The surface this binder covers is a mixed one: a proline-rich loop with a phenylalanine and a glutamine in it, the side of a helix, and a strand edge carrying a negative charge. The target is pyrimidine utilization protein C, a bacterial protein. The binder is a nanobody, a single antibody domain that reaches its target mainly through three loops, CDR1, CDR2 and CDR3.

Target sequence: MAFEPINPPQFPTPIAPYSAGAKAGNTVYVSGVLALGEGGAVLHVGDAAAQTRHVLEVIKTTLEAAGATMADVAMNHIFLKDLADYAAFNQVYAEYFPGAKPARYCIKCELVKPDCLVEIASVAHIG

Starting nanobody: DVQLVESGGGLVQPGGSLRLSCAASESISSIFALAWYRQGPGEQRELVAVILSDGSTYYADSVKGRFTISRDNAKNMVYLLMSNLRPEDTAVYYCNRGSKKPWGQGTQVTVSS

In silico complex, binder last:
């Protein structure tokens, strides 16, 4: 198999055609994460810092299910709805990457739900 | 390492209620996701309910509207309130914080038909 699907058992399996993550050899790809709750309701509406924290905790959980940690993250793809939220996002982001900093990009774009402010997809490499 | 111990199971009639408890050996306030699972006879273990550190919850479709998960960070407890129980809810119930952590002994719930 080219990759192993990663679906943390503490989260419902996605009903759309994706896994929470995919492990190919020592590389773990984490799907883009939004701050969504049950039924697709947006969590922490209007609060980019709280949405960022939720997003990064989901990423962390997915990496752990794959045998990786946040310290293994090499690349973060970051999508912000509004650049006014950059500072709030970045303060929380820094808490999760206190050591060697992964590569990243951060761009402004519309997200799939109007009240989502932050989306992050991470790539980790074990070893 | 947090140890999680399940209790509160028992024999109950259909339509009845039980409250399961999950006692943690350490503080749970920093644990992002805590969950109840169950494994019925001849079945694979399945996710029943999840509670996140921000209070958000998720439920399996089979238990929505009947089960309520809660956490009490001050007492280091996670609870599963089960109401309107059905024979198909018969299972060993487990509390866990993730697939990498050891499973406890679980607590048996039996709903008499």
């Amino acid at each position: 198999m080219a990759f192993e699907p990663i679906n943390p058992p503490q989260f419902p399996t996605p009903i759309a055609p994706y896994s929470a993550g995919a492990k190919a050899g020592n590389t773990v790809y984490v799907s883009g994460v939004l701050a969504l709750g049950e039924g697709g309701a947006v969590l922490h509406v209007g609060d980019a810092a709280a949405q960022t924290r939720h997003v990064l905790e989901v990423i962390k959980t997915t990496l752990e299910a794959a045998g990786a940690t946040m310290a293994d993250v090499a690349m973060n793809h970051i999508f912000l709805k509004d650049l006014a939220d950059y500072a709030a996002f970045n303060q929380v982001y820094a808490e999760y990457f206190p050591g060697a900093k992964p590569a990243r990009y951060c761009i402004k774009c519309e997200l799939v739900k109007p009240d989502c402010l932050v989306e992050i997809a991470s790539v980790a490499h074990i070893g | 390492d947090v140890q999680l111990v399940e209790s509160g199971g028992g024999l109950v009639q259909p339509g009845g209620s039980l409250r399961l408890s999950c006692a943690a050996s350490e503080s749970i306030s920093s644990i992002f996701a805590l969950a109840w699972y169950r494994q019925g006879p001849g079945e694979q273990r399945e996710l029943v309910a999840v509670i996140l550190s921000d209070g958000s919850t998720y439920y399996a479709d089979s238990v929505k509207g009947r089960f309520t998960i809660s956490r009490d960070n001050a007492k280091n407890m996670v609870y599963l309130l089960m109401s309107n129980l059905r024979p198909e809810d018969t299972a060993v119930y487990y509390c866990n914080r993730g697939s990498k952590k050891p499973w406890g002994q679980g607590t048996q719930v039996t709903v008499s038909s």

Binder residues are numbered sequentially along this chain, not by an antibody scheme. In the starting model, F32 in CDR1 lies against the target's F11, E57 and V58. Framework residues Y37 and L47 cover the proline-rich loop, P9 to P12. CDR2 works around E38 and H44, and CDR3 reaches P9, Q10 and A65.

Everything here, structures and outcomes alike, is computed from predicted complexes judged at their interface; nothing is measured. The starting nanobody is the first "best design so far". Each candidate alters the current best, and its changes are kept only if it is predicted to do better.

## F32M with Y59F

Which direction does the predicted affinity for the target move with F32M and Y59F together? In CDR1, F32 packs against F11, E57 and V58 of the target. In CDR2, Y59 uses its backbone to hydrogen-bond E38.

Result: Downward, by a large margin, in the prediction. The best design so far stays as it is. The model cannot place the new residues reliably, so there are no new contacts to read. Methionine is greasy but not aromatic, which may cost something beside F11, though the pair cannot be separated.

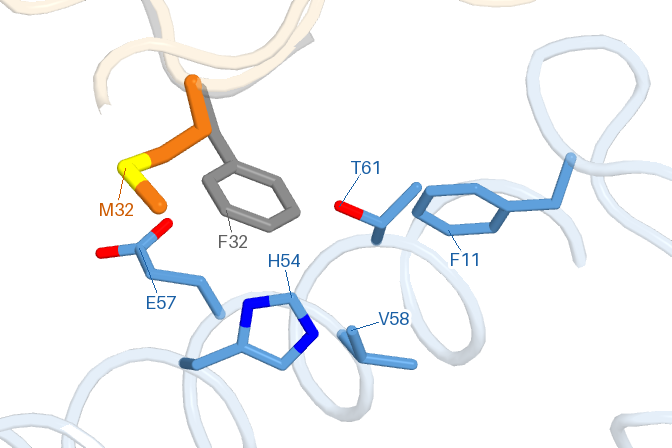
F32M laid onto the earlier design's pose, with the old side chain in gray, the new one in orange and target residues F11, H54, E57, V58 and T61 in blue. These views use one predicted model apiece and draw its polar contacts as dashes; the text goes by what most predictions agree on, which may be fewer bonds.

## D54Y with K100N

Is this pair of changes expected to increase the binder's affinity for the target? D54, in CDR2, hydrogen-bonds and packs against the target's H44. K100, in CDR3, rests on A65.

Result: No; a large decrease is expected, and neither change is kept. The interface is no longer modelled with confidence. D54Y removes a negative charge and adds bulk beside H44, while K100N shortens a side chain that reaches A65. Either could plausibly hurt, and the candidate does not say which does.

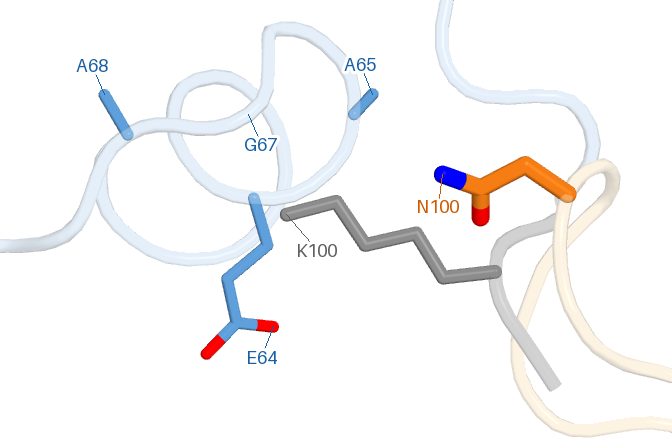
K100N laid onto the earlier design's pose, near target residues E64, A65, G67 and A68.

## L52N with Y58F

What do L52N and Y58F do to predicted binding? Both sit in CDR2. L52 only grazes the target's F11 and H54, whereas Y58 packs against P12 and E38.

Result: They are predicted to weaken it, plainly though not drastically. The best design so far is unchanged. Again the new contacts cannot be trusted. L52N puts a polar group near F11, and Y58F strips a hydroxyl from a residue next to E38; the loss may come from either or both.

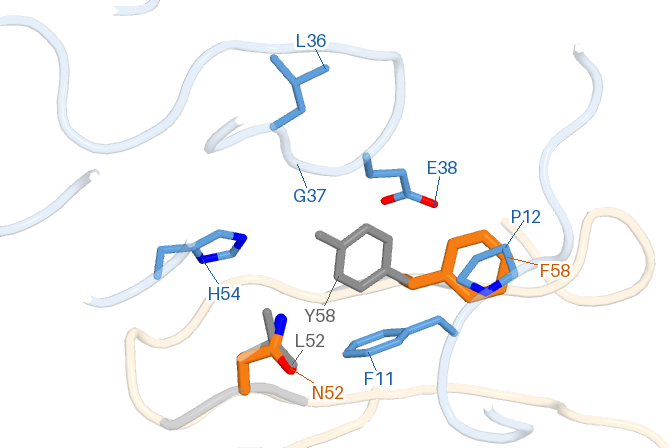
Y58F and L52N laid onto the earlier design's pose, near target residues F11, P12, L36, G37, E38 and H54.

## Y58H with Y59F

Which way does predicted affinity go when two neighboring CDR2 tyrosines change at once? Y58 packs against P12 and E38 of the target, and Y59 makes its backbone hydrogen bond to E38.

Result: Downward again, and far, according to the model. Nothing is carried forward. No dependable placement emerges for either residue. Histidine is smaller and more polar than tyrosine, so it may cover P12 less well. Phenylalanine could in principle keep a backbone bond, so the contacts alone do not explain the size of the fall.

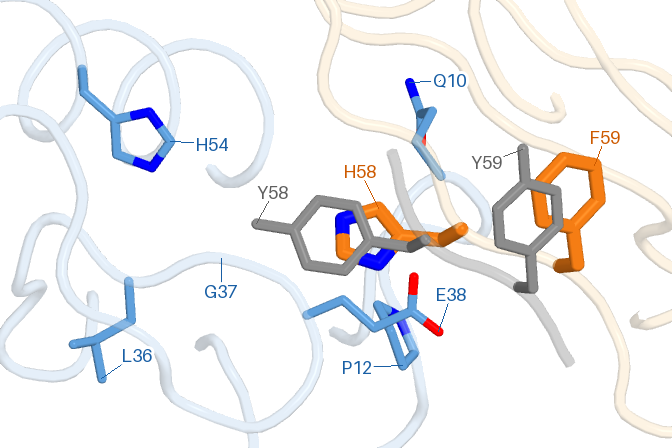
Y58H and Y59F near target residues Q10, P12, L36, G37, E38 and H54.

## F32Y with D54G

Is a gentler-looking change at position 32, paired with D54G, expected to increase affinity? F32 packs against F11, E57 and V58 on the target; D54 hydrogen-bonds and packs against H44.

Result: No; a large decrease is expected, and the best design so far stands. The model gives no trustworthy contacts for Y32 or G54. Tyrosine keeps the ring but adds a polar hydroxyl, and glycine has no side chain with which to meet H44. The second loss is easy to picture, but the two were not tested apart.

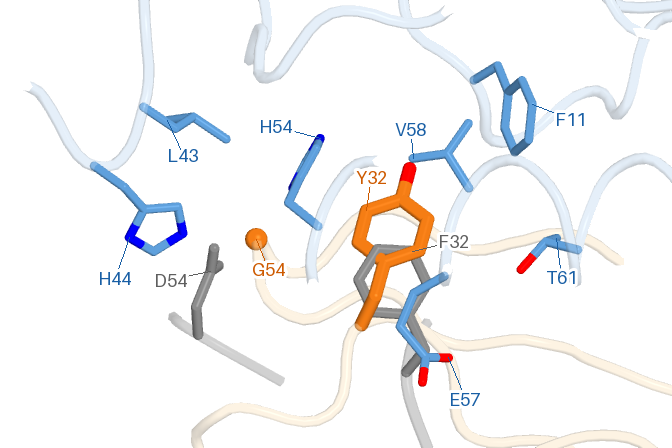
F32Y and D54G near target residues F11, L43, H44, H54, E57, V58 and T61.

## Y58V with S99D

What do Y58V and S99D do to predicted binding? Y58 still packs against the target's P12 and E38. S99, in CDR3, sits against P9.

Result: They weaken it greatly in the prediction, and both are dropped. The new side chains have no reliable position. Valine is much smaller than tyrosine and may leave P12 and E38 less covered, while aspartate brings a charge to nonpolar P9. The blame cannot be divided.

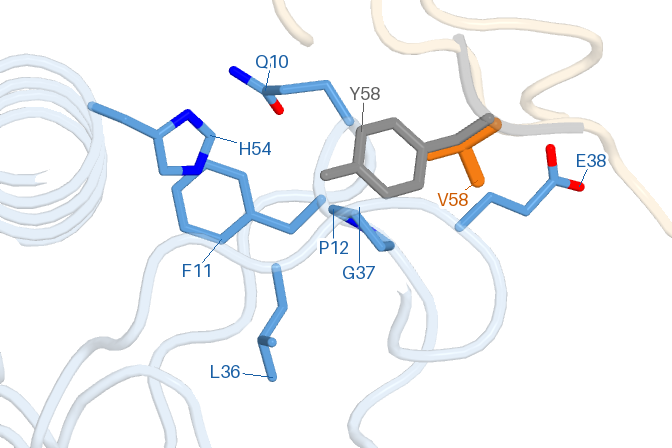
Y58V near target residues Q10, F11, P12, L36, G37, E38 and H54.

## A35S with Y59R

Which direction does predicted affinity take with A35S and Y59R? A35, in CDR1, has only a marginal contact with the target's Q10. Y59 bonds to E38 through its backbone, and nearby K64, in the framework, forms a salt bridge with the same glutamate.

Result: Upward, plainly, in the prediction. Both changes are carried forward. R59 keeps the backbone bond and adds a salt bridge to E38, while K64 loses its own. L52 now packs against F11, and S56 against L43. S35 touches Q10 as lightly as before. Opposite charges meeting at E38 are a likely reason, though the changes came together.

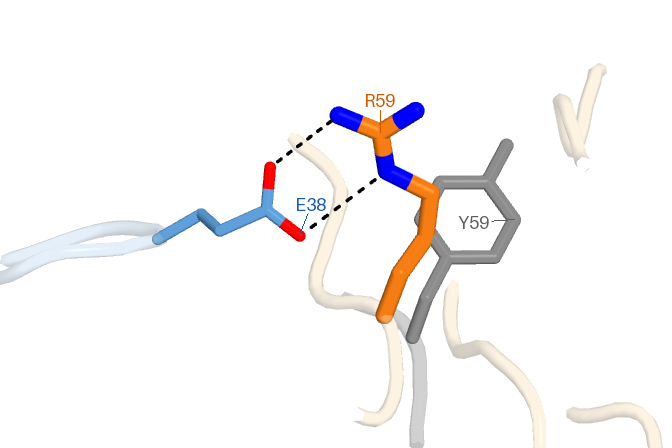
Y59R near target residue E38.

## R59E with R97S

Is swapping R59 for its opposite charge, along with R97S, expected to increase affinity? R59 holds E38 by a backbone hydrogen bond and a salt bridge. R97, in CDR3, now has only a faint contact with the target's Q10.

Result: No; a large decrease is expected. The best design so far keeps both arginines. The altered interface is not confidently modelled, but a glutamate facing E38 would set two negative charges against each other, a likely cause of trouble. R97S may contribute as well.

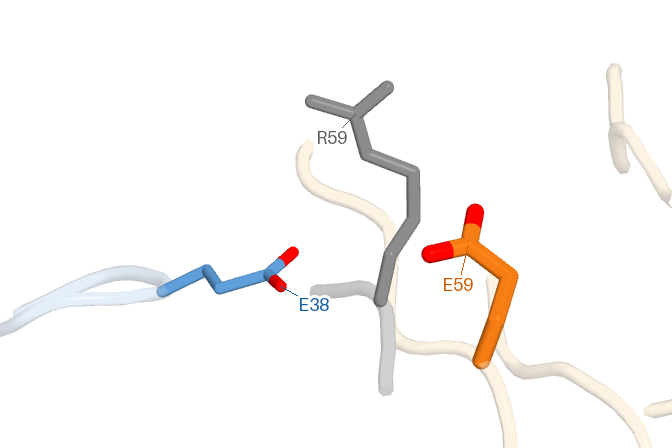
R59E near target residue E38.

## F32H with Y58L

What do F32H and Y58L do to predicted binding? F32 covers F11, E57 and V58 on the target. Y58 now packs against P12, G37 and E38, and its side chain hydrogen-bonds the backbone of L36.

Result: They are predicted to weaken it severely, so neither is kept. No new contacts can be read with confidence. Histidine is aromatic but more polar than phenylalanine, which may suit F11 and V58 poorly. Leucine cannot make tyrosine's side-chain hydrogen bond. Their separate effects remain unknown.

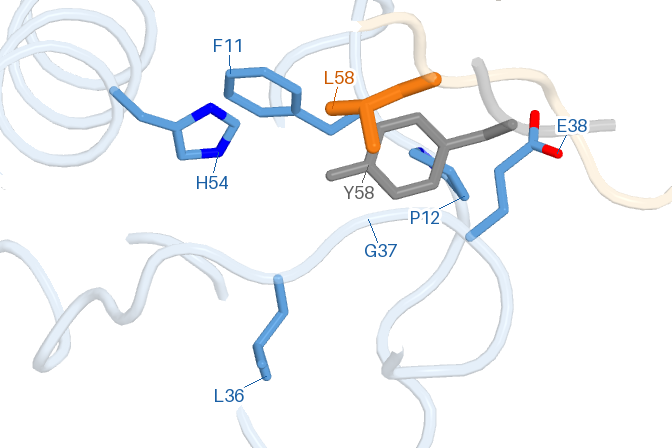
Y58L near target residues F11, P12, L36, G37, E38 and H54.

## A33Q with R59K

Which way does predicted affinity move with A33Q and R59K? Small A33, in CDR1, packs against the target's Q10 and F11. R59 pairs with E38.

Result: Downward, by a wide margin, in the model. The best design so far is untouched. Neither new residue is placed reliably. Lysine keeps the positive charge, so loss of charge is not the explanation. Glutamine's extra bulk where alanine fits closely is one possible cause, but the pairing leaves it unproven.

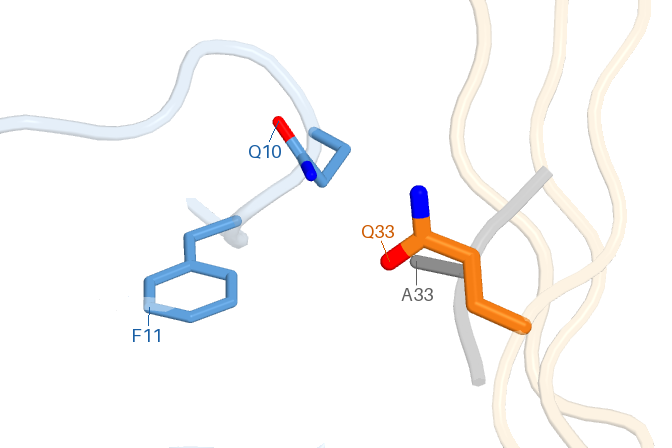
A33Q near target residues Q10 and F11.

## F32S

Is F32S, this time on its own, expected to increase affinity? The phenylalanine still lies against F11, E57 and V58 of the target.

Result: No; a large decrease is expected, and F32 stays. The model finds no dependable arrangement for S32. With a single change, the fall belongs to this position: a small polar side chain probably cannot replace the nonpolar cover that the phenylalanine gives F11 and V58.

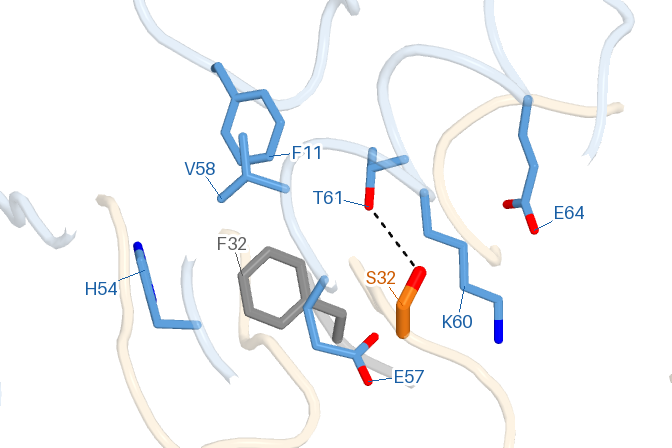
F32S near target residues F11, H54, E57, V58, K60, T61 and E64.

## S35G with S99L

What do S35G and S99L do to predicted binding? S35 barely meets the target's Q10, and S99 packs against P9.

Result: They plainly strengthen it in the prediction, and both are carried forward. L99 keeps P9 and adds A65, while G35 has no steady contact. There are losses too: Y37 gives up its hydrogen bond to the backbone of Q10, and V50 no longer packs there. Leucine's larger nonpolar side chain probably suits P9 and A65, though S35G may also play a part.

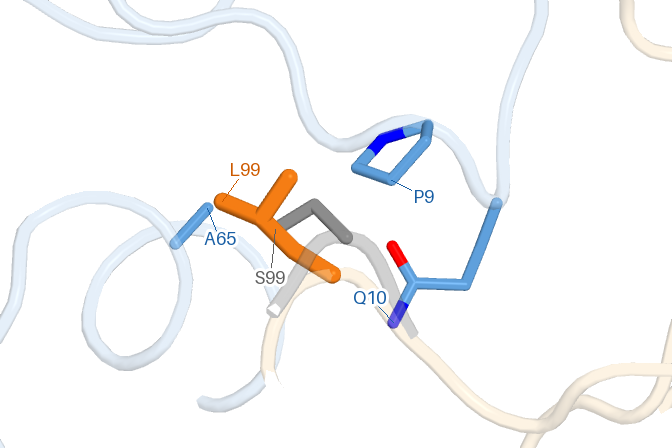
S99L near target residues P9, Q10 and A65.

## Y58M

Which direction does predicted affinity move with Y58M alone? Y58 now packs against the target's F11, G37 and E38 and hydrogen-bonds the backbone of L36.

Result: Upward, plainly, by the model's estimate. M58 joins the best design so far. It loses the hydrogen bond to L36 but packs against F11, P12, G37 and E38, and L47 now packs against Q10 as well. A long, flexible, nonpolar side chain seems to repay the lost bond with broader packing.

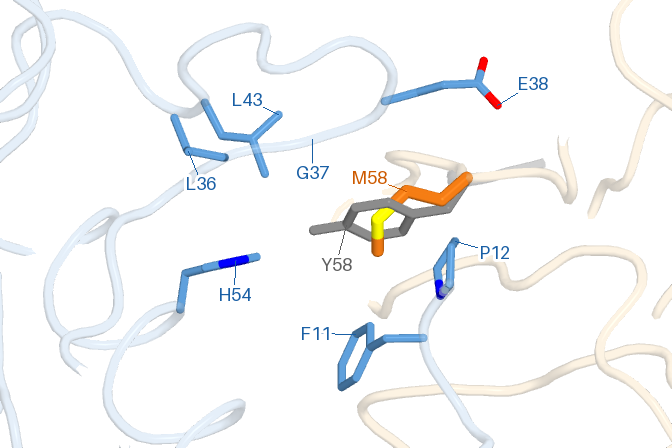
Y58M near target residues F11, P12, L36, G37, E38, L43 and H54.

## G98M

Is G98M expected to increase affinity? G98, in CDR3, has no side chain and makes only a slight contact with the target's Q10.

Result: No; a large decrease is expected, and the glycine remains. The new side chain has no confident position. A likely reason is size: methionine needs room where glycine needs almost none.

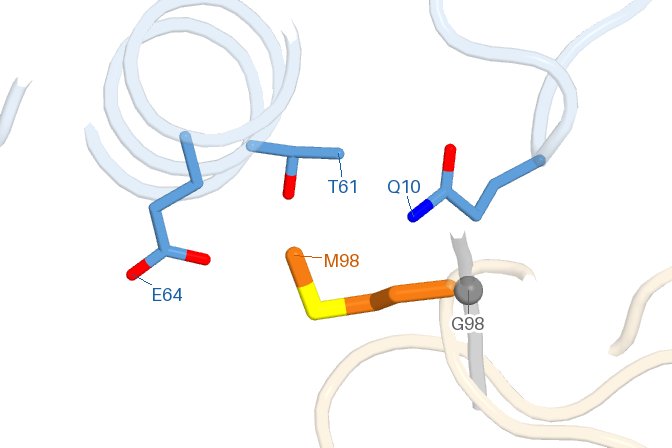
G98M near target residues Q10, T61 and E64.

## G98K

What does a charged side chain do to predicted binding at the same place? G98 still only brushes Q10.

Result: It weakens binding, plainly, in the prediction, so G98 stays. K98 is placed, yet it touches Q10 no more than glycine did. Meanwhile A33 loses its packing on Q10, and Y37 loses P9. The added bulk may disturb these neighbors without earning a contact of its own.

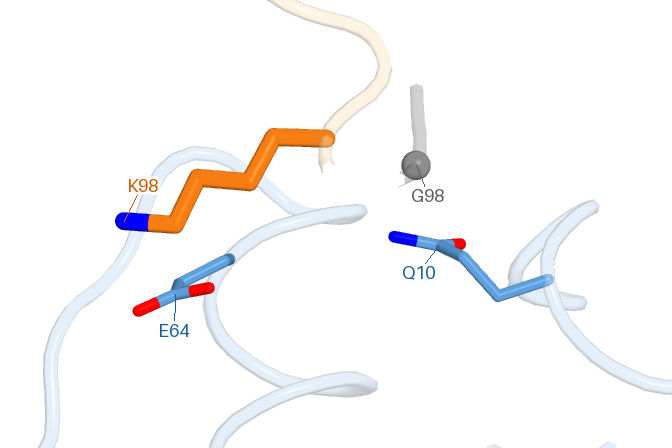
G98K near target residues Q10 and E64.

## F32N

Which way does predicted affinity go with F32N? F32 packs against F11, E57 and V58 on the target, as it has throughout.

Result: Downward, and far, in the prediction; F32 is retained. N32 keeps only E57. V50 gains packing on Q10 and D54 gains a hydrogen bond to H54, but Y37 loses P9. The small, polar asparagine probably gives up too much nonpolar contact for those gains to repay.

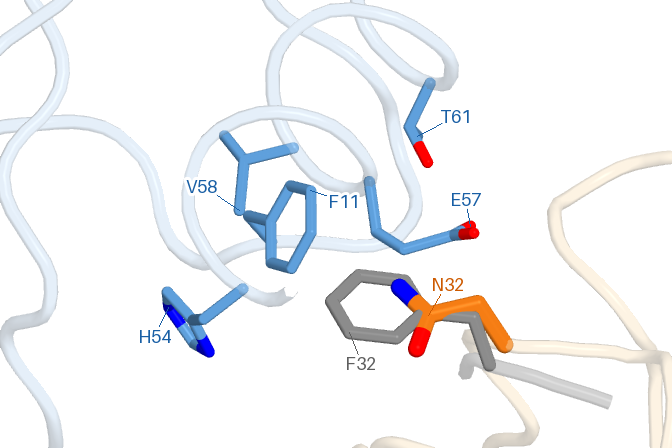
F32N near target residues F11, H54, E57, V58 and T61.

## What this target wants

The overall best is the design carrying A35G, Y58M, Y59R and S99L relative to the start, and it is predicted to be far better than that start.

Final nanobody: DVQLVESGGGLVQPGGSLRLSCAASESISSIFALGWYRQGPGEQRELVAVILSDGSTMRADSVKGRFTISRDNAKNMVYLLMSNLRPEDTAVYYCNRGLKKPWGQGTQVTVSS

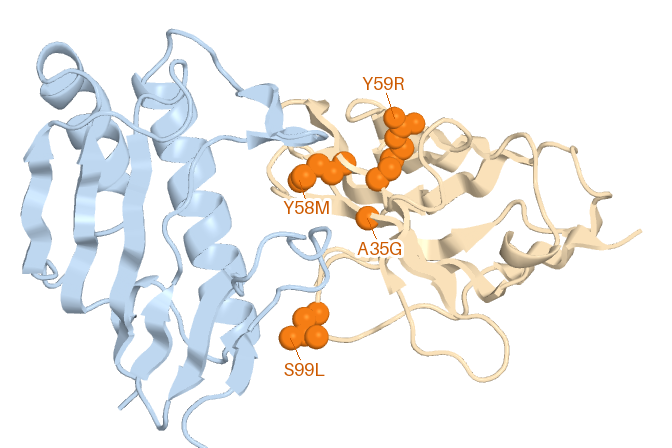
The whole final complex, with the target in pale blue, the binder in pale orange and the side chains that differ from the start as orange spheres.

So what do the predictions favor? First, phenylalanine at position 32, against F11, E57 and V58. Methionine, tyrosine, histidine, serine and asparagine all do far worse there; only serine and asparagine were tried alone, but both point the same way.

Second, a long nonpolar side chain at 58, spanning F11, P12, G37 and E38. Methionine succeeds alone. Phenylalanine, histidine, valine and leucine fail only in company, so the case against each is weaker.

Third, arginine at 59, facing the negative E38. It arrived with A35S, and the failures of phenylalanine, glutamate and lysine were all in pairs, so this lesson is reasonable rather than settled.

Fourth, a nonpolar side chain at 99, where leucine meets P9 and A65. It came with S35G, and aspartate failed beside Y58V.

Fifth, no side chain at 98: methionine and lysine each lose when tested alone.

Keeping D54 by H44 and the small A33 by Q10 also looks prudent, though their replacements were tested only in pairs. Y37 and L47, never changed here, support the binder's hold on the proline-rich loop. The things to avoid are polar substitutes at 32, bulk at 98 and, more tentatively, negative charge facing E38.